# A Nanobody on a RelE/StbE-Family Toxin, Swap by Swap

The surface our nanobody covers is a mixed one: greasy and aromatic residues from strands and loops, with charged residues from helices close by. The target is a type II toxin-antitoxin system mRNA interferase toxin of the RelE/StbE family, from Planctomycetia. Toxins of this kind shut down translation by cutting mRNA.

Target sequence: MAKLPNSFRSRNRTTKDFRDLFARLPRRIQELTRSACVLFDADPDHPSLRHHKLDDLKKASHLPDSFSVSITMQYRAIYFVDNNGINVWYWIGTHADCDTFTGKK

Starting nanobody: EVQLVESGGGLVQPGGSLRLSCAASGYDSSLYLMGWYRQAPGKGREFVAAIFLRGITKYADSVKGRFTISRDNSKNTVYLQMNSLRAEDTAVYYCAASTFSRPLGGYWGQGTQVTVSS

Here is the predicted structure of the unmutated complex.
């Protein structure tokens, strides 16, 4: 698995579930995920990240205070903010799977 | 298919404690997130707490410091220890679980009533 930047790890954690999902991704997508993490750490509002809060809890299976970040047009990652302000990344997959995960389907 | 069965609800005085349990059956390796929601009469369903397979937790602000979620993987069971209970904690408590394609809220239990009153 590609190493994430040290500055990213200071404010971000990953769950085992996230790492299991990540390991199943194509190598190219794994490397683009690292690039997206670098960009997110530098400028989380960069337009290419399509960074936004997830807010449909009635249909959604995601945790409250969850956010989506695009890796590519077809891949997304999701994190929640814990009580200490740390971003905890807990899901990554395709756009279609993300719609199922968040209840938009 | 995962089935969730809650237990441990009941009537308790303010300041008291209860421990809820949720046993999962039909669990497979993709069931990585379990948690609790609650619903009081006339209100929407509200997130309470969740726990990941390896113990990372998230709590609603209204229960932080009073409730503790824990998990016994050998029994496929999640627990909610509720201390310092208040009247506003009165609700039906629902166990929830996720799969790969439907995280929290993909599976629900039938609910267990918690009533906090003098």
């Amino acid at each position: 698995m590609a190493k994430l930047p040290n500055s990213f790890r200071s404010r971000n954690r990953t769950t085992k579930d996230f790492r299991d999902l990540f390991a199943r991704l194509p190598r190219r997508i794994q490397e683009l995920t690292r690039s997206a993490c670098v960009l997110f750490d530098a400028d989380p509002d960069h337009p290419s990240l399509r960074h936004h809060k997830l807010d449909d809890l009635k249909k959604a299976s995601h945790l409250p205070d969850s956010f989506s970040v695009s890796i590519t047009m077809q891949y997304r990652a999701i994190y929640f903010v814990d009580n200490n302000g740390i971003n905890v990344w807990y899901w990554i997959g395709t756009h279609a799977d993300c719609d199922t995960f968040t209840g938009k389907k | 298919e995962v089935q969730l069965v809650e237990s441990g609800g009941g009537l308790v005085q303010p300041g008291g404690s209860l421990r809820l349990s949720c046993a999962a059956s039909g669990y497979d390796s993709s069931l990585y997130l379990m948690g609790w929601y609650r619903q009081a009469p006339g209100k929407g369903r509200e997130f309470v707490a969740a726990i990941f397979l390896r113990g990372i937790t998230k709590y609603a602000d209204s229960v932080k410091g009073r409730f503790t979620i824990s998990r016994d993987n050998s029994k496929n069971t999640v627990y909610l220890q509720m201390n310092s209970l208040r009247a506003e904690d009165t609700a039906v408590y629902y166990c929830a679980a996720s799969t790969f394609s439907r995280p929290l809220g993909g599976y629900w239990g039938q609910g267990t009533q918690v009533t906090v009153s003098s």

Numbering simply counts along each chain as shown. Everything here, structures and outcomes alike, comes out of computation; nobody has yet tested any of it at the bench.

In the starting model, the binder's F52, in CDR2, sits among the target's T15, L63, F80 and Y90. Its neighbor K58 forms a salt bridge with the target's D65, and I56 rests on V88. From CDR1, Y32 touches D17 and L33 touches L63. From CDR3, P103 meets S61 and F101. This is our first template, and each candidate is compared with the template of its moment.

1. The first candidate carries one swap, G105->P, in CDR3. In silico, it should lower affinity for the target, so the template stays. G105 only grazes the target's S61, and with proline the model finds no placement we can trust. Glycine is flexible and proline is rigid, so the loop may no longer adopt the shape it needs.

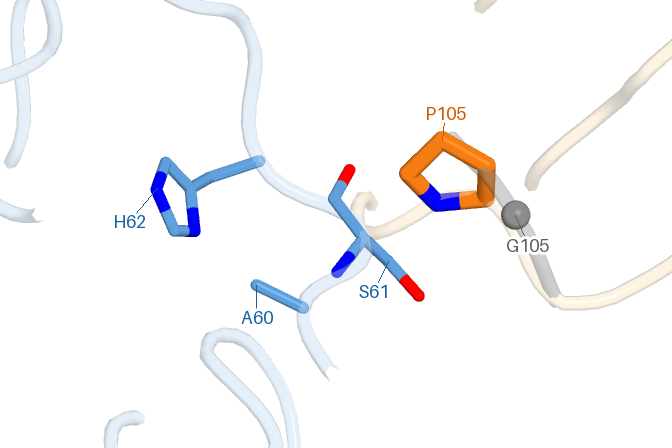
Close-up of G105->P laid onto the earlier design's pose, with the old side chain gray, the new one orange and the target's A60, S61 and H62 blue. The close-ups each come from a single predicted structure, whose polar contacts are dashed; only those that persist from model to model count as bonds in the text.

2. Next comes F52->D, in CDR2. With this swap, the binder may well bind the target less avidly, and we keep the template. F52 is the ring nestled against the target's T15, L63, F80 and Y90. For aspartate, no reliable pose emerges. The likely reason is polarity: a small, charged side chain is a poor replacement for an aromatic one among greasy neighbors.

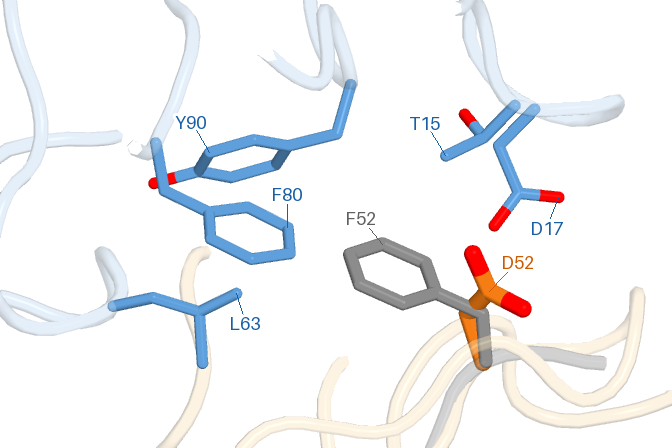
Close-up of F52->D laid onto the earlier design's pose, with the target's T15, D17, L63, F80 and Y90.

3. This candidate combines F52->W in CDR2 with P103->M and G105->R in CDR3. The triple variant looks like a worse binder than the template, which remains in place. Before the swaps, F52 fills its greasy site, P103 touches the target's S61 and F101, and G105 brushes S61. Afterwards the complex can't be modelled with confidence. Tryptophan is larger than phenylalanine and may not fit, but three swaps arrive together and none can be singled out.

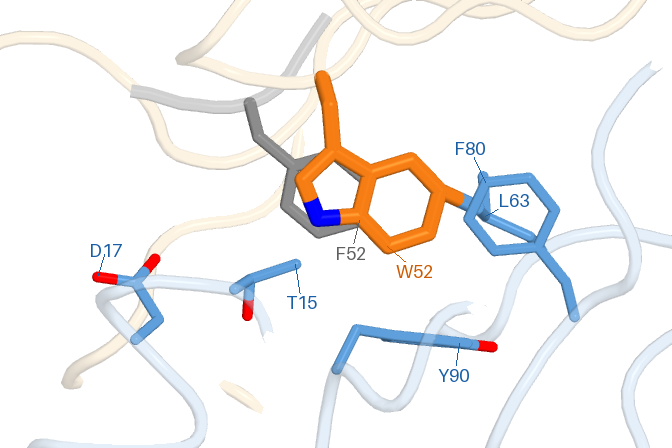
Close-up of F52->W, with the target's T15, D17, L63, F80 and Y90.

4. Now K58->Y in CDR2, with S101->I and P103->L in CDR3. In silico, the set should lower affinity for the target, and the template holds. K58 starts with a salt bridge to the target's D65, contact with F80 and a hydrogen bond to the backbone of V81. S101 has no steady partner, and P103 touches S61 and F101. The new pose is too uncertain to read. Tyrosine can't replace lysine's positive charge opposite D65, which may be part of the trouble.

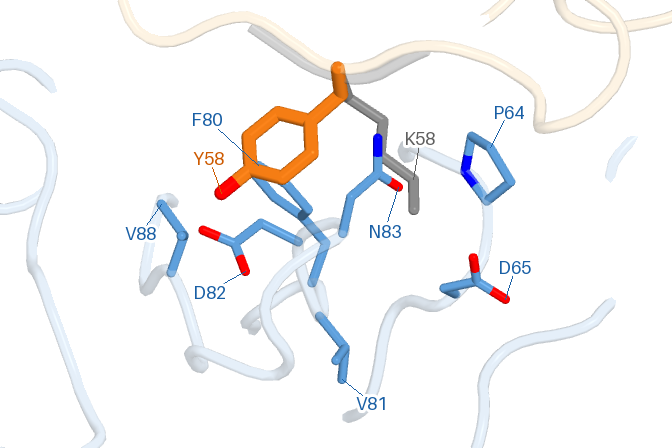
Close-up of K58->Y laid onto the earlier design's pose, with the target's P64, D65, F80, V81, D82, N83 and V88.

5. A single swap in CDR1: Y32->R. With it, the binder may well bind the target far more avidly, and this candidate becomes the template. Y32 lies against the target's D17; R32 keeps that contact and adds a salt bridge with D20. Elsewhere, the binder's R102 gains a hydrogen bond to S61, while P103 leaves S61 and meets Y90 and W91. A positive charge beside two acidic residues is the plainest explanation.

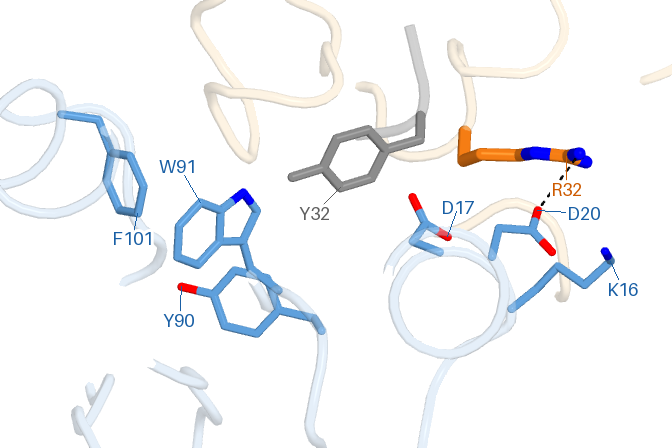
Close-up of Y32->R, with the target's K16, D17, D20, Y90, W91 and F101.

6. On the new template we try R32->H, T57->V and L104->D, one swap in each CDR. The variant looks like a worse binder than the template, so nothing is carried forward. H32 still contacts the target's D17, now with a hydrogen bond, but the salt bridge with D20 is gone. V57 loses a faint touch on F80, and D104 trades light contact with S61 and L63 for a graze of T100. The whole pose shifts, and R102 drops its bond to S61. Histidine's weaker positive charge may matter, though the set can't be untangled.

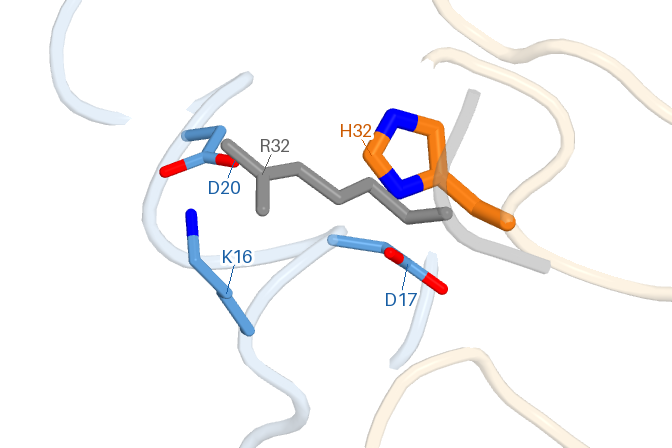
Close-up of R32->H, with the target's K16, D17 and D20.

7. Three swaps in CDR3: F100->W, R102->V and P103->R. In silico, they should lower affinity for the target, and the template stands. W100 keeps the target's L21 but loses R24. V102 gives up a hydrogen bond to S61 and contact with F101, leaving only a light touch on D97. R103 finds no steady partner where P103 met Y90, W91 and F101. Losing greasy contact with those aromatics probably hurts, but the blame is shared.

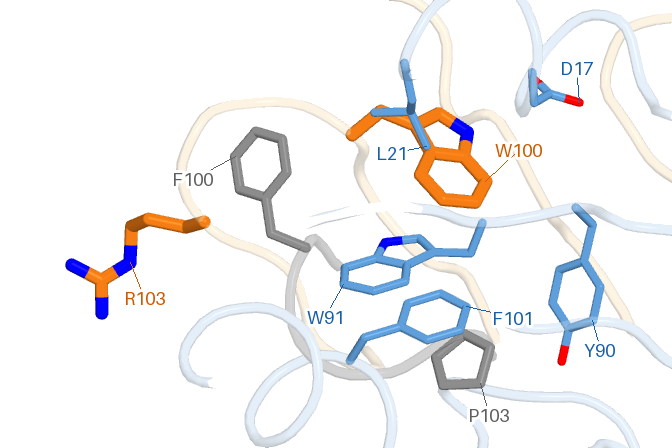
Close-up of P103->R and F100->W, with the old binder laid onto the new pose and the target's D17, L21, Y90, W91 and F101.

8. Here we have R32->Q in CDR1, with F52->L and L53->Y in CDR2. With these swaps, the binder may well bind the target far less avidly; the template is unchanged. R32 has its salt bridge with the target's D20, F52 now also touches D17, and L53 barely reaches K16. None of the replacements can be placed reliably. Glutamine has no charge to offer D20, which may contribute to the large predicted loss.

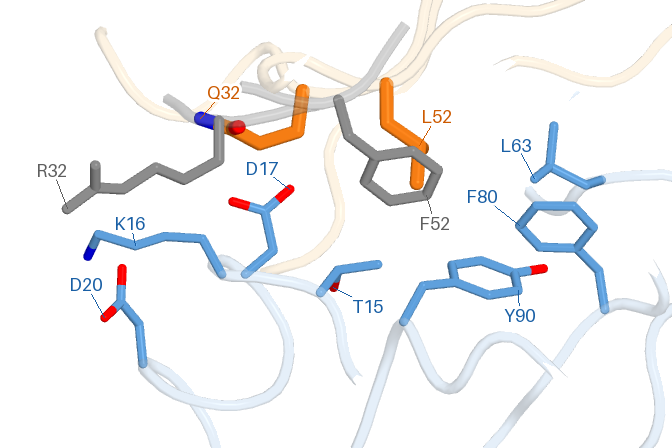
Close-up of F52->L and R32->Q, with the target's T15, K16, D17, D20, L63, F80 and Y90.

9. This set is L33->Q in CDR1, with R102->L and P103->L in CDR3. The variant looks like a far worse binder than the template, which we keep. L33 lies on the target's L63, R102 bonds to S61 and contacts F101, and P103 sits against Y90, W91 and F101. Once they change, the predicted pose is no longer dependable. Polar glutamine is an awkward partner for L63, one possible factor among three.

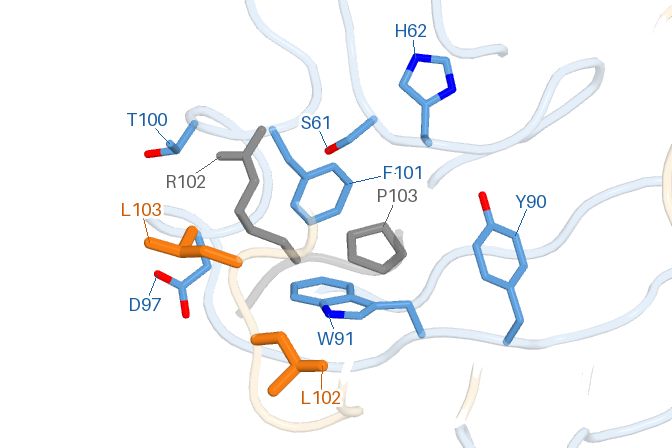
Close-up of P103->L and R102->L laid onto the earlier design's pose, with the target's S61, H62, Y90, W91, D97, T100 and F101.

10. Next, R32->F and L33->I in CDR1, plus L104->I in CDR3. In silico, the set should lower affinity for the target by a wide margin, and the template survives. The contacts alone don't foretell this: F32 touches the target's D17, Y90 and F101, I33 adds Y90 to L63, and the binder's R54 picks up a salt bridge with D20. But the pose shifts, F52 leaves T15, and I104 has no steady contact. Phenylalanine also lacks arginine's charge, perhaps part of the cost.

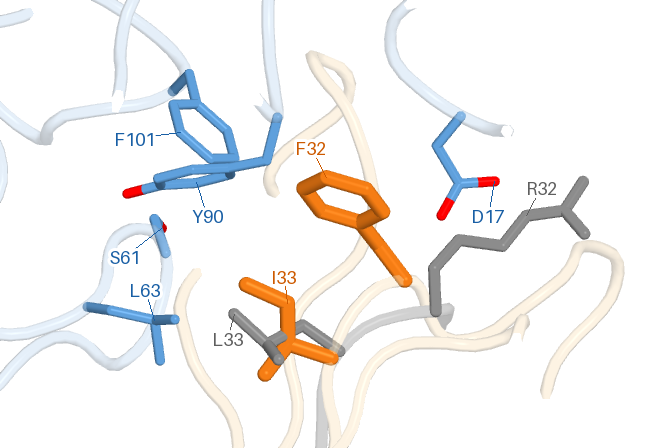
Close-up of R32->F and L33->I, with the old binder laid onto the new pose and the target's D17, S61, L63, Y90 and F101.

11. We turn to I56->L in CDR2, with R102->W and G105->R in CDR3. With this trio, the binder may well bind the target far less avidly, so the template carries on. I56 rests on the target's V88, R102 holds S61 and F101, and G105 lies lightly by S61. The model commits to no clear arrangement for the replacements. Two of the new side chains are much bulkier than the old, so crowding is a fair guess, no more.

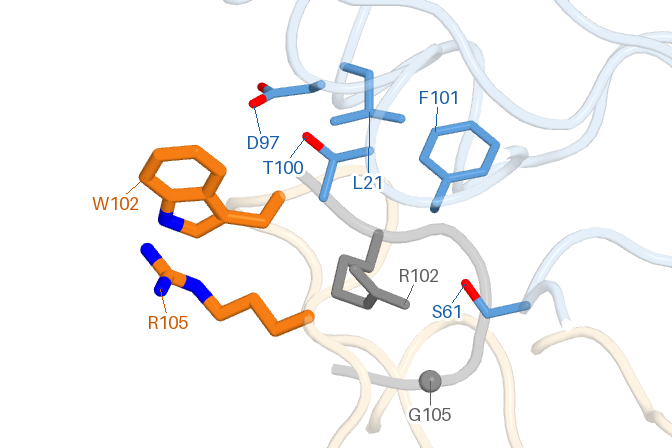
Close-up of R102->W and G105->R laid onto the earlier design's pose, with the target's L21, S61, D97, T100 and F101.

12. Now L33->R in CDR1, with F52->H and L53->I in CDR2. The variant looks like a far worse binder than the template, and we stay put. L33 and F52 both contact the target's L63, while L53 only skims K16. With the swaps, the pose can't be trusted. Charged arginine and polar histidine both suit a greasy neighborhood poorly, which may explain the drop.

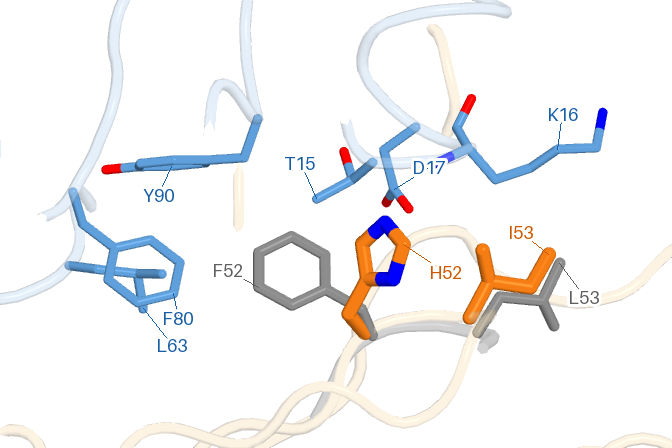
Close-up of F52->H and L53->I laid onto the earlier design's pose, with the target's T15, K16, D17, L63, F80 and Y90.

13. A lone swap in CDR3: S101->Y. In silico, it should lower affinity for the target, and the template remains. S101 touches the target's D97; Y101 leaves it and just grazes R24. Nearby, R102 loses its bond to S61 and P103 its contact with W91, despite a new backbone hydrogen bond from Y59 to N83. Tyrosine's size probably disturbs the neighboring loop contacts.

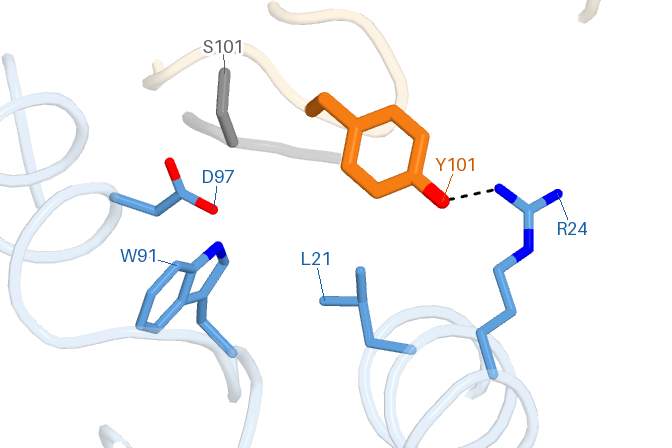
Close-up of S101->Y, with the target's L21, R24, W91 and D97.

14. Three more in CDR3: S98->N, F100->S and L104->E. With them, the binder may well bind the target far less avidly, and the template is kept. S98 barely meets the target's D17, F100 covers L21 and R24, and L104 lightly touches S61 and L63. The altered loop has no believable pose. Serine is far smaller than phenylalanine and can't cover as much, though the other two swaps may be just as costly.

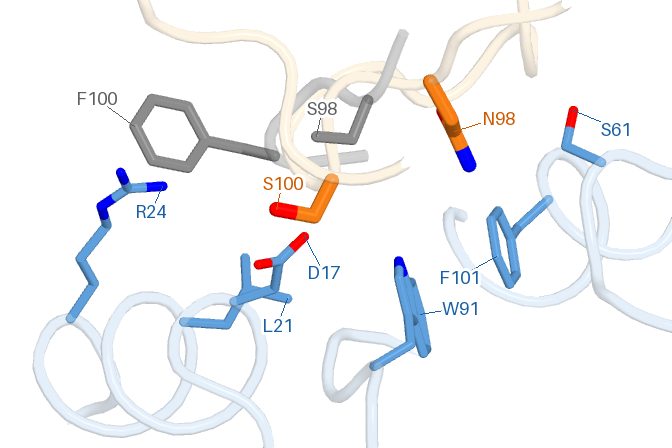
Close-up of F100->S and S98->N, with the target's D17, L21, R24, S61, W91 and F101.

15. This candidate pairs R54->E in CDR2 with S101->N and R102->F in CDR3. The variant looks like a better binder than the template, and takes its place. R54 barely touches the target's K16; E54 contacts T15 and hydrogen-bonds to the backbone of K16. N101 only grazes D97 and F101. F102 gives up a hydrogen bond to S61 but lies against S61, T100 and F101. An acidic side chain near basic K16 makes sense, yet the gain belongs to the set.

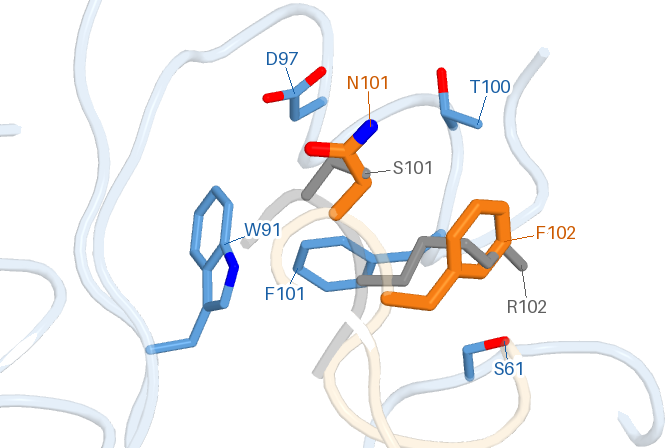
Close-up of R102->F and S101->N, with the target's S61, W91, D97, T100 and F101.

16. One swap in CDR2: T57->N. In silico, it should not alter affinity for the target, so the template stays. Both threonine and asparagine merely brush the target's F80. The one listed loss is L53's contact with K16. Both side chains are small and polar, which fits the flat result.

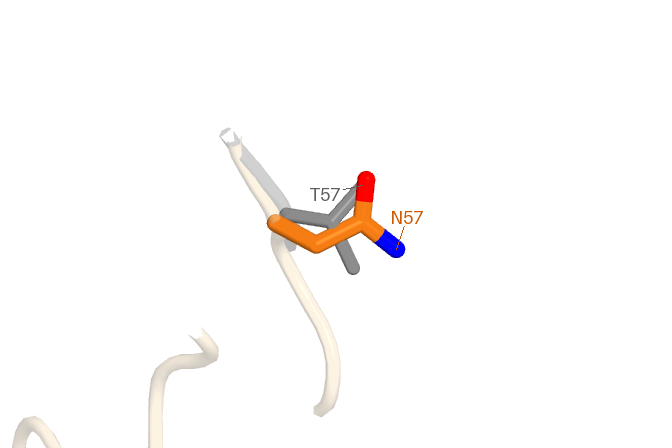
Close-up of T57->N, with no target residue close enough to be drawn.

17. Next, L53->S in CDR2, with T99->G and N101->I in CDR3. With this set, the binder may well bind the target more avidly, and it becomes the template. S53 keeps only a light touch on the target's K16, and position 99 has no steady contact before or after. I101 makes a backbone hydrogen bond to W91 and settles on D97 and T100. That firmer contact may help, but the three swaps can't be separated.

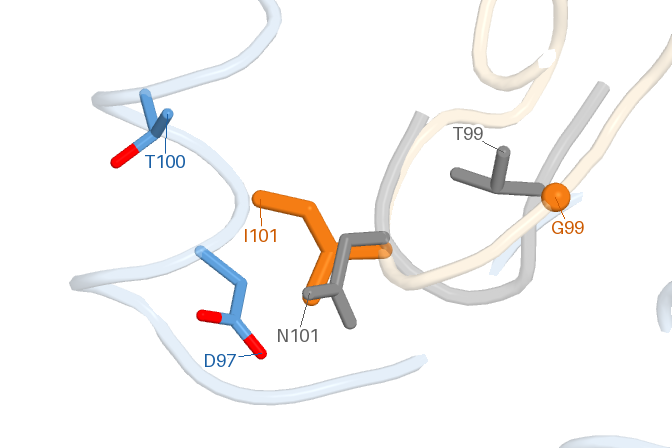
Close-up of N101->I and T99->G, with the target's D97 and T100.

18. Finally, E54->R in CDR2. The variant looks like a worse binder than the template, which is therefore our last one standing. E54 contacts the target's T15 and hydrogen-bonds to the backbone of K16, although it also sits near acidic D17. R54 loses all of this and ends up close to R19. Like charges repel, so arginine is probably unwelcome here.

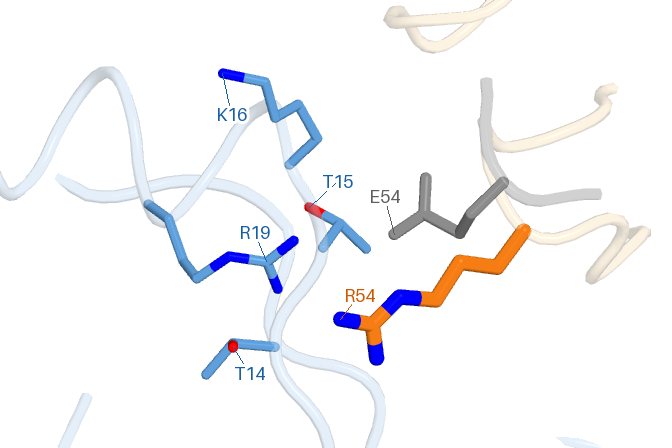
Close-up of E54->R, with the target's T14, T15, K16 and R19.

The overall best is thus the candidate from paragraph 17, predicted to bind far better than the starting design. It carries Y32->R, L53->S, R54->E, T99->G, S101->I and R102->F.

Final nanobody: EVQLVESGGGLVQPGGSLRLSCAASGYDSSLRLMGWYRQAPGKGREFVAAIFSEGITKYADSVKGRFTISRDNSKNTVYLQMNSLRAEDTAVYYCAASGFIFPLGGYWGQGTQVTVSS

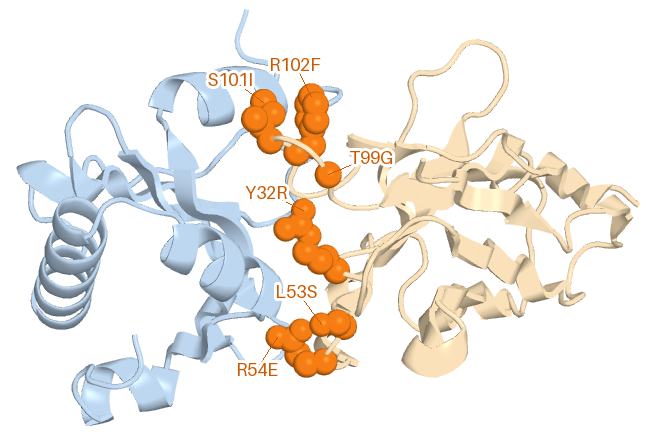
The whole final complex, with the target pale blue, the binder pale orange and the side chains that differ from the start shown as orange spheres.

So what does this target want from a binder? The predictions favor a greasy center with well-chosen charges around it. At position 52, keep phenylalanine against T15, L63, F80 and Y90: aspartate fails alone, and tryptophan, leucine and histidine all fail in company. Leucine at 33, isoleucine at 56 and proline at 103 also look worth keeping, though their replacements were only tried in groups.

For charge, arginine at 32 has the clearest support, since it brings a large predicted gain by itself. Its partners are less settled: in the final model it lies near the target's R24, and the salt bridge with D20 is no longer seen. Position 54 prefers glutamate to arginine in the final setting, and lysine at 58 pairs with D65.

In CDR3, isoleucine at 101 and phenylalanine at 102 belong to the best design, but both came in with other swaps, and isoleucine at 101 also appeared in a losing set. Tyrosine at 101 and proline at 105 are best avoided, as each is predicted to hurt alone. Position 57 seems indifferent to threonine or asparagine. The broad advice is to protect the greasy center, match charge to the local surface, and be wary of bulk or stiffness in CDR3.